Our target is a TIGR00725 family protein. The site we are looking at is mostly helical, with flanking loops and a little strand, and it offers a hydrophobic surface bordered by charged side chains.

The target's sequence is: MGLKNKRRIAIFGAGICDDEIYQLAYEVGRLLAPKAIVYTGGLGGVMEAASKGALEAGGLTVGILPGNRAQDANPYVLVPIITSMGEARNMILVKTAEVAIAISGSYGTLSEIALALKAWKPVIGLKTWPNIEGVTYVDTPEEAVAQAFEALKVTKEQI

We start from a minibinder of 65 residues, with two helices joined by a loop: NIKELRKELKKYSKEAEKLLKKIAKALLESGGKFTPELQEILDKAEEIADKAEDVIEKLIEAASQ

The two are predicted to dock like this:
């Protein structure tokens, strides 16, 4: 699997969401998958929707799980990573990501955004916590994916 | 040994979860600004993440013996 050359993009978002947010996350995953590996926390809601979109587009999906059971992953995670770290596994998700897209979300999403920005990882915001210093805000899945790939061009040039 | 390393990882994970809650609260209260107080909490979170990563590396080494 020539995965070492694939870019790593994390999706931040809540484990429960309404249908509108679900569809946005699904589309983000679908549009990313041809060119990137989609990473999530592996559970429901936004994480599930993004995984579903990516998997149905033929992409690789990774879930970084809080518990110790692979079956806790949503059905669209191809590679479950068992951490037993609870919510602390979000730090692992941030460390592995080259770029993050935050979609709607809860307080867990807010902490992931902060951690990613602290680590100098670009964060694109779609229908998420407004007015966070450093986040690039967009209005559509297409814009989110375009901004994510634009950010990946810049991150390869960092020292 | 592996047992002690897993105990240490669990300890760091619990500390990290507390810090994650503080981060979210601080960022919400500042209206999205990275205040000195938030930066201090983020520094602690990065330190804990690094320690957890070190323990994970040691667990991998121990499992490969």
């Amino acid at each position: 699997m020539g995965l070492k050359n694939k870019r790593r993009i994390a999706i931040f978002g809540a484990g429960i969401c309404d249908d509108e947010i679900y569809q946005l996350a699904y589309e983000v995953g679908r549009l990313l998958a041809p060119k990137a590996i989609v990473y999530t926390g592996g559970l429901g809601g936004v994480m599930e929707a993004a995984s579903k979109g990516a998997l149905e587009a033929g992409g690789l999906t990774v879930g970084i799980l809080p518990g110790n059971r692979a079956q806790d992953a949503n059905p669209y995670v191809l590679v479950p990573i068992i951490t037993s770290m609870g919510e602390a596994r979000n730090m692992i998700l941030v460390k592995t990501a080259e770029v993050a897209i935050a979609i709607s979300g809860s307080y867990g999403t807010l902490s992931e955004i902060a951690l990613a920005l602290k680590a100098w990882k670009p964060v694109i915001g779609l229908k998420t916590w407004p007015n966070i210093e450093g986040v690039t805000y967009v209005d559509t899945p297409e814009e989110a994916v375009a901004q994510a790939f634009e950010a990946l061009k810049v991150t390869k040039e960092q020292i | 040994n592996i047992k002690e390393l897993r105990k240490e990882l669990k300890k760091y994970s619990k500390e990290a979860e507390k810090l994650l809650k503080k981060i979210a609260k601080a960022l919400l209260e500042s209206g999205g600004k990275f205040t000195p107080e938030l930066q201090e909490i983020l520094d602690k979170a990065e330190e804990i993440a690094d320690k957890a990563e070190d323990v994970i590396e040691k667990l991998i080494e121990a499992a490969s013996q």

Every structure and every effect on binding you will meet here is computed, with no laboratory measurement behind it. We compare each variant with the baseline, the best design up to that point. Edits are always in the binder, and any residue numbered above 65 belongs to the target.

## Variant 1

Grafting glycine in place of Ala49 and leucine in place of Ile56 onto the starting design improves its predicted grip. Both sit in the second helix. Ile56 has no lasting contact, whereas leucine reaches the target's Thr83, perhaps because it branches farther from the backbone. Glycine gives up most of alanine's contact with Met91, and the binder's Glu53 now meets Ile92. We cannot divide the credit, and both edits enter the baseline.

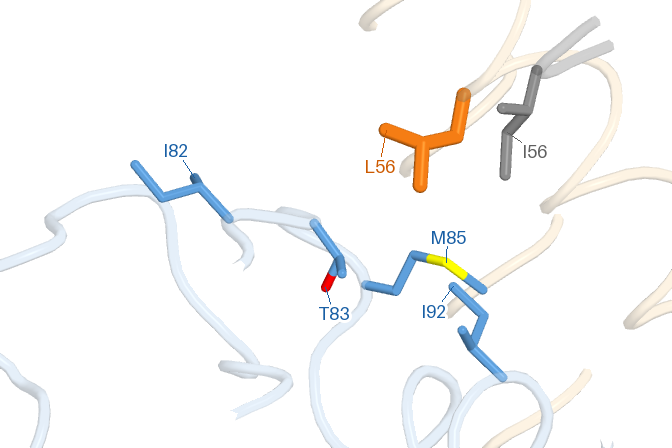
Leucine in place of Ile56 near Ile82, Thr83, Met85 and Ile92, with the old side chain gray, the new one orange and target residues blue. Here and below, any dashes link polar atoms that lie close in one sampled model; the text counts only contacts that most of the models share.

## Variant 2

With alanine in place of Leu28, glutamine in place of both Glu46 and Glu53, and isoleucine in place of Glu57, the predicted binding verdict is steady. Alanine gives up most of leucine's packing against the target's Tyr107, Leu110 and Trp129. Gln53 trades a salt bridge to Lys95 for a hydrogen bond, Gln46 rests against Lys118, and position 57 stays out of contact. We keep the baseline.

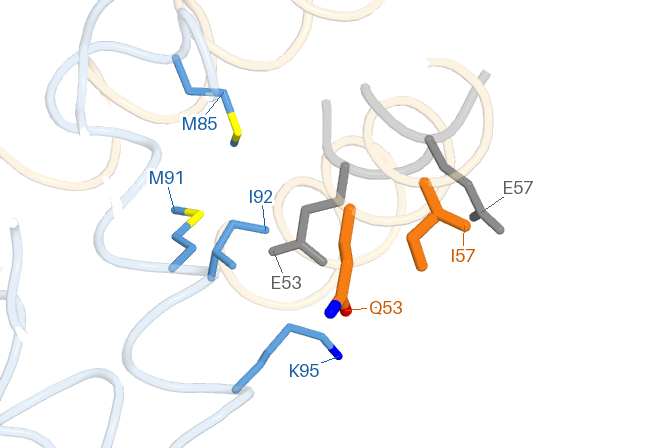
Glutamine in place of Glu53 and isoleucine in place of Glu57, near Met85, Met91, Ile92 and Lys95.

## Variant 3

In the variant with glycine in place of Ala16 and leucine in place of Ala52, predicted recognition of the target improves. Ala52 only grazes the target's Met85, while the longer leucine settles against it, and the binder's Leu56 shifts there from Thr83. On the first helix, glycine loosens the contact with Met91. Better hydrophobic cover for Met85 is a plausible explanation, and we carry both edits forward.

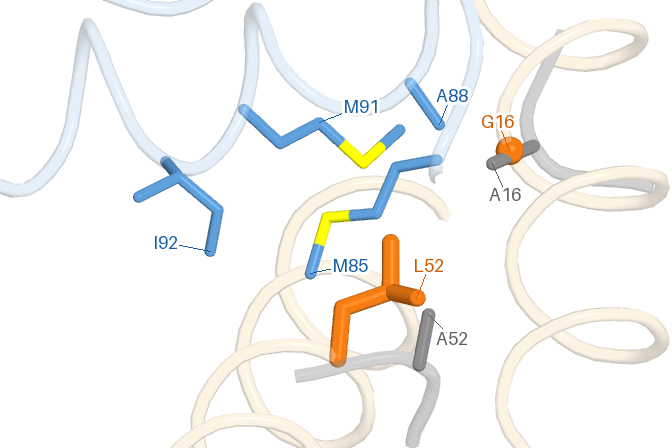
Leucine in place of Ala52 and glycine in place of Ala16, near Met85, Ala88, Met91 and Ile92.

## Variant 4

Carrying lysine in place of Leu28, glutamate in place of Phe34, and methionine in place of both Leu42 and Ile48, the binder is predicted to bind far worse. The methionines preserve their predecessors' contacts, so I suspect the new charges. In the loop, Phe34 lies against the target's Ala114 and Leu117 and hydrogen-bonds through its backbone to Glu133. Glutamate loses all of this. Lys28 hydrogen-bonds to Tyr107 but leaves Leu110 and Trp129.

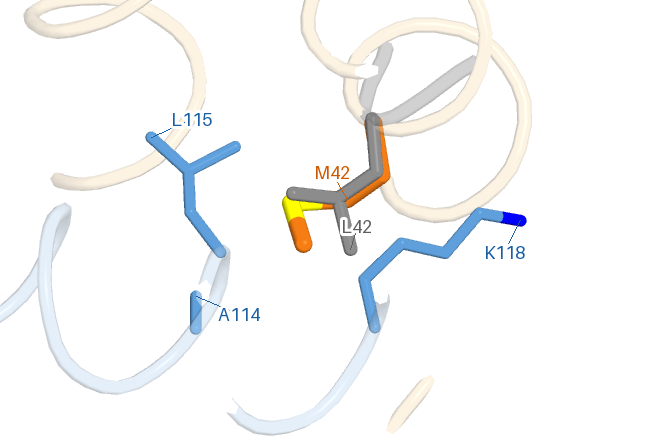
Methionine in place of Leu42, beside Ala114, Leu115 and Lys118.

## Variant 5

Grafting arginine in place of Lys7 and asparagine in place of Gln39 onto the baseline leaves its predicted grip about the same. Position 7 has no lasting contact either way. In the baseline, Gln39 hydrogen-bonds to the target's Lys118, and the shorter asparagine hardly reaches it. That bond seems dispensable, and neither edit is kept.

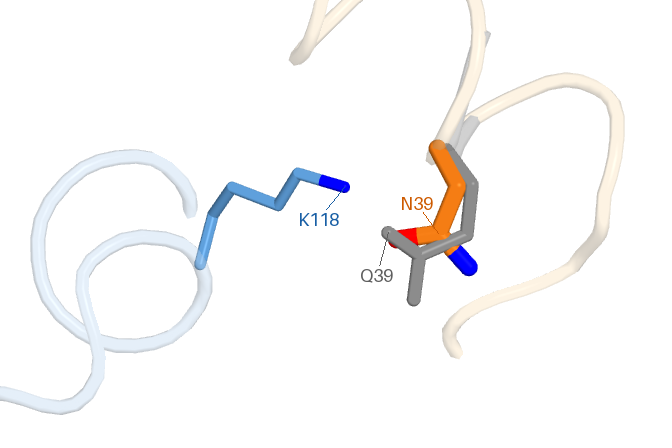
Asparagine in place of Gln39, beside Lys118.

## Variant 6

For aspartate in place of Ile23, tyrosine in place of Leu28, isoleucine in place of Gln39 and aspartate in place of Glu53, the computed binding verdict is much worse. The binder cannot be placed reliably, so we have no new contacts to read. Ile23 normally rests against the target's Ser111 and Leu115, where a charge could be costly to bury. Tyrosine might also crowd position 28, but these are guesses.

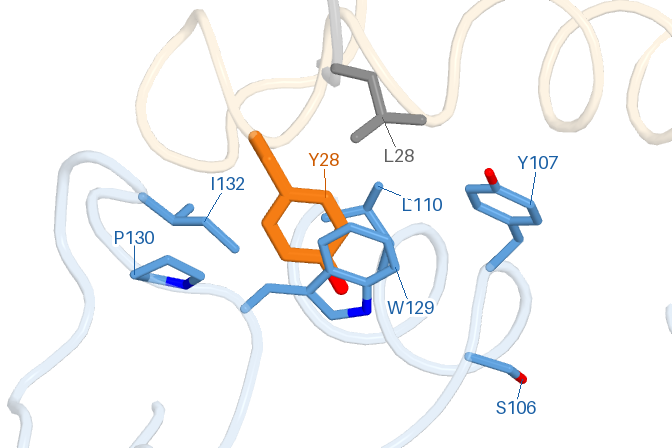
Tyrosine in place of Leu28, laid onto the baseline's pose, near Tyr107, Leu110, Trp129 and Ile132.

## Variant 7

In the variant with glutamate in place of Ile23, valine in place of Leu27, alanine in place of Ile48 and methionine in place of Leu56, predicted recognition is far poorer. Glu23 hydrogen-bonds to the target's Ser111, but brings a charge up against Ala114 and Leu115. Val27 keeps Leu110 and loses Ile132, while Ala48 and Met56 retain hydrophobic contacts. Two variants with an acid at 23 have now fared badly, which suggests that one hydrogen bond cannot pay for stripping water from that charge.

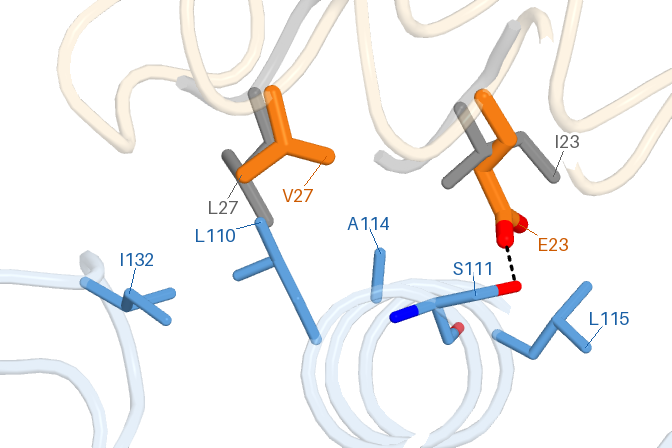
Glutamate in place of Ile23 and valine in place of Leu27, near Leu110, Ser111, Ala114, Leu115 and Ile132.

## Variant 8

Carrying asparagine in place of Leu9, alanine in place of both Leu28 and Glu40, and isoleucine in place of Val55, the binder is predicted to bind better. Early in the first helix, Leu9 leans on the target's Met85. Asparagine instead hydrogen-bonds to the backbone of Thr83 and Ser84, a good use of an amide beside a loop. Positions 40 and 55 stay off the interface, and Ala28 makes only faint contacts, as it did in variant 2. Asn9 is therefore my likeliest explanation, though it is not isolated. All four edits join the baseline.

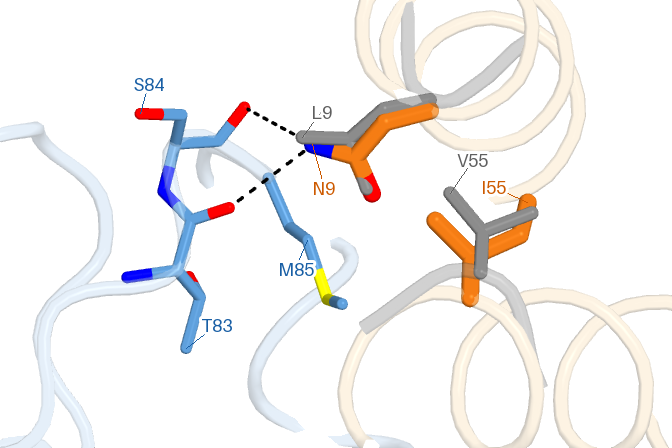
Asparagine in place of Leu9 and isoleucine in place of Val55, with Thr83, Ser84 and Met85.

## Variant 9

Grafting lysine in place of Gly32 and valine in place of Ala45 onto the baseline loosens its predicted grip. In the loop, Gly32 makes a backbone-to-backbone hydrogen bond with the target's Glu133. Lysine lies along Trp129, Asn131 and Ile132, but that bond disappears, perhaps because the loop needs glycine's flexibility. Valine presses more closely against Met91 and Leu115, and may be crowding them.

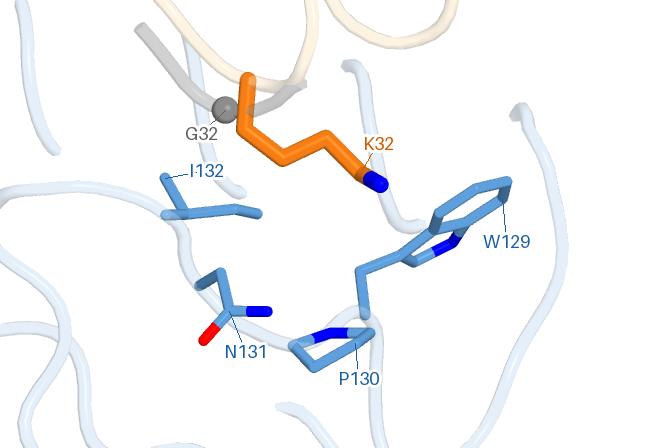
Lysine in place of Gly32, beside Trp129, Pro130, Asn131 and Ile132.

## Variant 10

With asparagine in place of Gln39 and alanine in place of Glu53, the modelled binding verdict is steady, and the baseline stands. The hydrogen bond to the target's Lys118 goes, as does Glu53's salt bridge to Lys95. The binder's Asp43 and Asp50 still pair with those lysines, which may be enough.

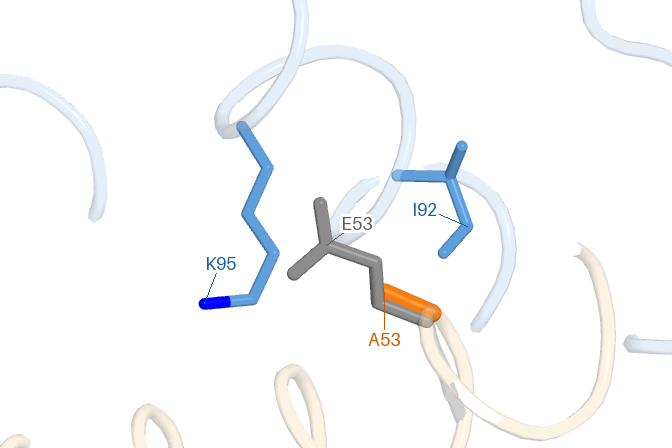
Alanine in place of Glu53, near Ile92 and Lys95.

## Variant 11

In the variant with arginine in place of Lys7, alanine in place of both Ser13 and Glu57, and valine in place of Ile48, predicted recognition roughly equals the baseline's. Alanine meets the target's Met85 as serine does, so the hydroxyl seems unnecessary. Position 48 still just brushes Met91, and positions 7 and 57 stay clear of the target. Nothing is carried forward.

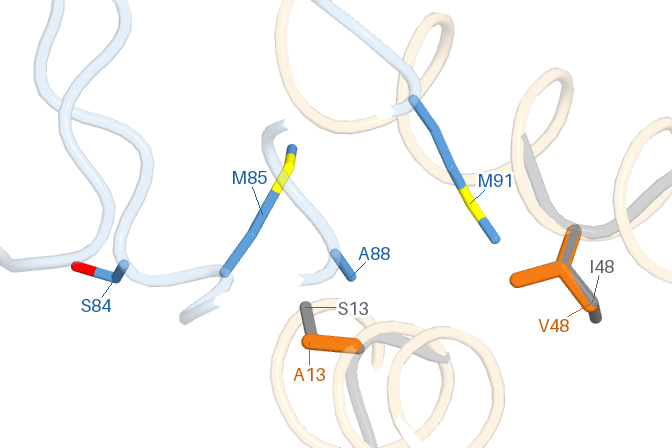
Alanine in place of Ser13 and valine in place of Ile48, near Ser84, Met85, Ala88 and Met91.

## Variant 12

Carrying glutamine in place of both Lys33 and Glu46, the binder is predicted to bind like the baseline, which we retain. Gln33 weakens the loop's contact with the target's Glu133, and Gln46 lies against Lys118 as glutamate does. Neither original residue forms a salt bridge in the baseline, which may be why their charges are not missed.

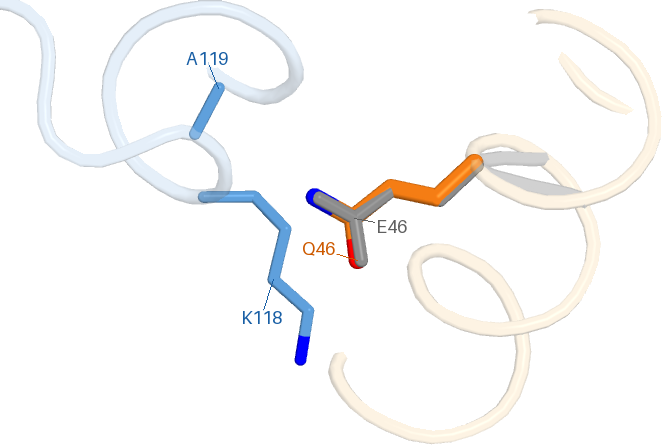
Glutamine in place of Glu46, beside Lys118 and Ala119.

## Variant 13

Grafting tyrosine in place of both Gln39 and Glu53 onto the baseline leaves its predicted grip about where it was. One ring lies against the target's Lys118 and the other against Ile92 and Lys95, replacing polar bonds with packing. A lysine's long hydrocarbon stem can accommodate that, and the binder's Glu46 picks up a salt bridge to Lys118. The baseline stays.

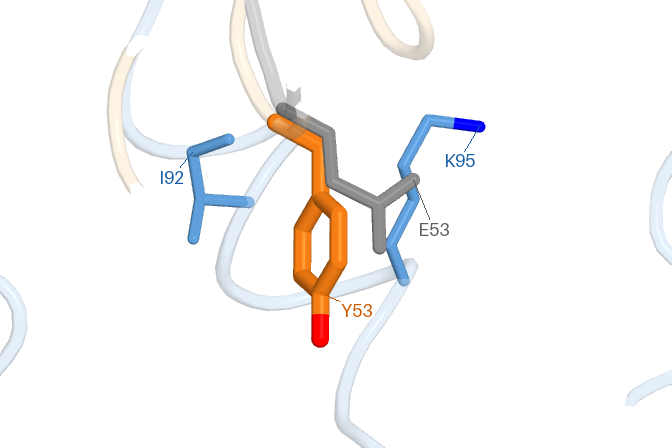
Tyrosine in place of Glu53, against Ile92 and Lys95.

## Variant 14

For leucine in place of Ser13, tryptophan in place of Leu20, arginine in place of Phe34 and phenylalanine in place of Leu42, the predicted binding verdict is far worse. No dependable arrangement of the complex emerges. In the baseline, Leu20 nestles among the target's Glu87, Met91, Ser111 and Leu115, and Leu42 against Ala114, Leu115 and Lys118. Large rings may overfill those spaces, and position 34 again takes a charge, but we cannot assign the blame.

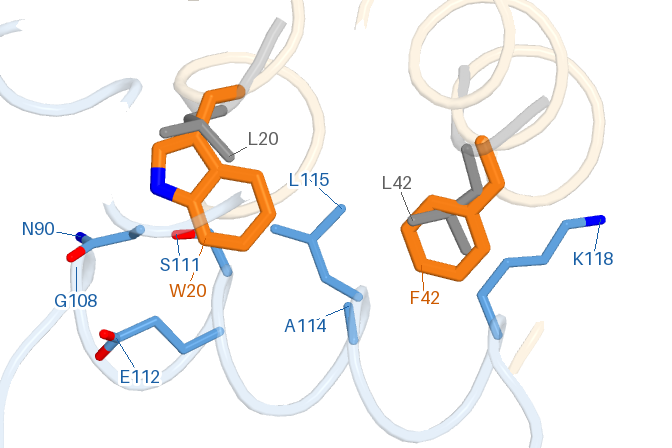
Tryptophan in place of Leu20 and phenylalanine in place of Leu42, laid onto the baseline's pose, near Ser111, Ala114, Leu115 and Lys118.

## Variant 15

In the variant with glutamate in place of Ala45 and valine in place of Leu52, predicted recognition is much poorer. Where alanine sits lightly by the target's Met91 and Leu115, glutamate pushes a charge against Met91. Valine still reaches Met85. Elsewhere, the binder's Asn9 loses its hydrogen bonds and Leu20 loses Met91, so the damage seems to spread across the interface.

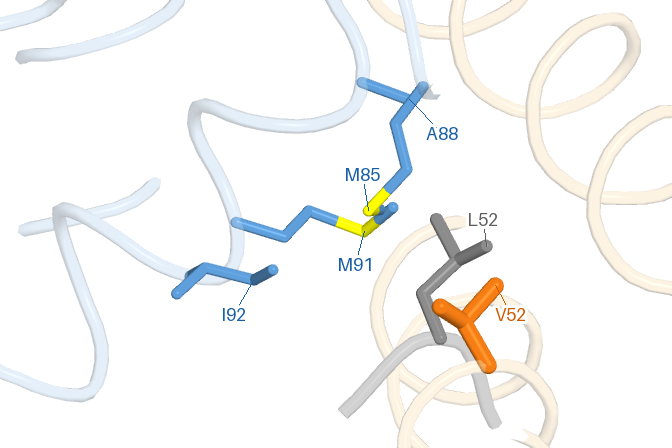
Valine in place of Leu52, near Met85, Ala88, Met91 and Ile92.

## Variant 16

Carrying tyrosine in place of Leu20 and glutamate in place of Ala45, the binder is predicted to bind worse. Tyr20 gains hydrogen bonds to the target's Asn90, Gly108 and Ser111, but gives up Met91. Glu45 lies against hydrophobic Met91 and Leu115, and the binder's Glu17 comes close to the like-charged Glu87. Glu45 is shared with the previous variant, so it is a suspect, and tyrosine's own effect stays unresolved.

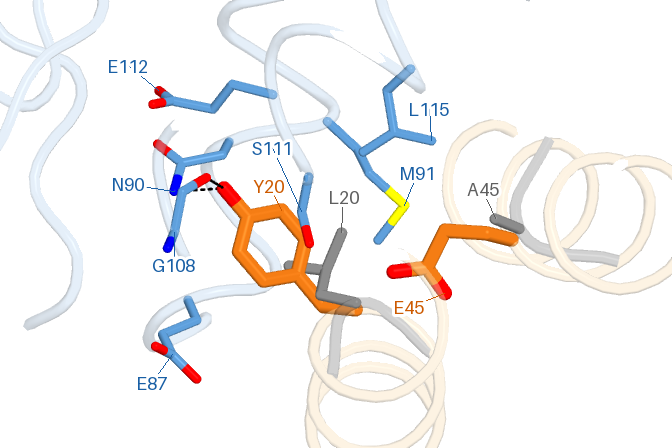
Tyrosine in place of Leu20 and glutamate in place of Ala45, near Glu87, Asn90, Met91, Gly108, Ser111 and Leu115.

## Variant 17

Grafting glutamate in place of Ser13, glycine in place of Ala28, tyrosine in place of Asp50 and glutamine in place of Glu53 onto the baseline loosens its predicted grip. Tyr50 and Gln53 still touch the target's Lys95, but it now has no salt bridge. Earlier variants tolerate losing Glu53 while Asp50 remains, so losing both may matter. Glu13 also puts a charge by Met85, and Gly28 retains only a trace of contact with Leu110.

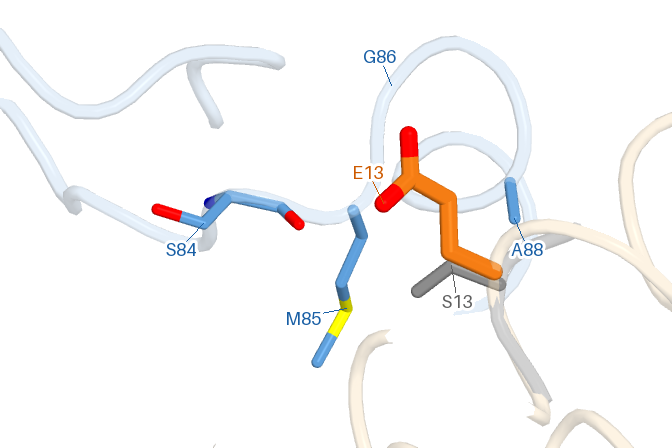
Glutamate in place of Ser13, near Ser84, Met85, Gly86 and Ala88.

## What this target wants

The best design is variant 8, which includes the edits of variants 1 and 3. It is predicted to bind far better than the start, with a confidently modelled interface.

Its sequence is: NIKELRKENKKYSKEGEKLLKKIAKALAESGGKFTPELQAILDKAEEIGDKLEDILEKLIEAASQ

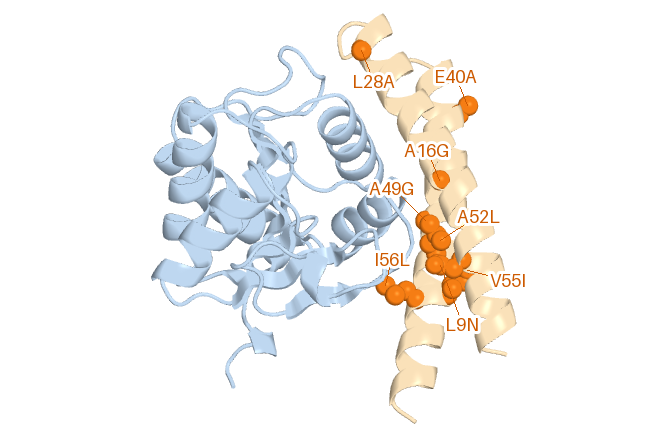
The final complex, with the target pale blue, the binder pale orange and side chains that differ from the start as orange spheres.

Because edits come in groups, advice on any single position is an inference. The predictions favor a hydrophobic center, with the binder's Leu20, Ile23, Leu27, Phe34 and Leu42 covering the target's Met91 and its helix from Leu110 to Leu117. They also favor leucines at 52 and 56 around Met85, and small residues at 16, 45 and 49 near Met91.

Around that center, they favor backbone hydrogen bonds: Asn9 to the target's Thr83 and Ser84, Glu17 to Glu87, and Gly32 and Phe34 to Glu133. The binder's Asp43 and Asp50 supply acidic partners for Lys118 and Lys95, while positions 33, 39, 46 and 53 leave room for variation.

The predictions argue against charges at 23, 34 or 45, against large rings at 20 or 42, against replacing Gly32, and against leaving the target's Lys95 without an acid. Extra contacts alone are a poor guide here, and the predictions favor side chains whose size and polarity match the surface they face.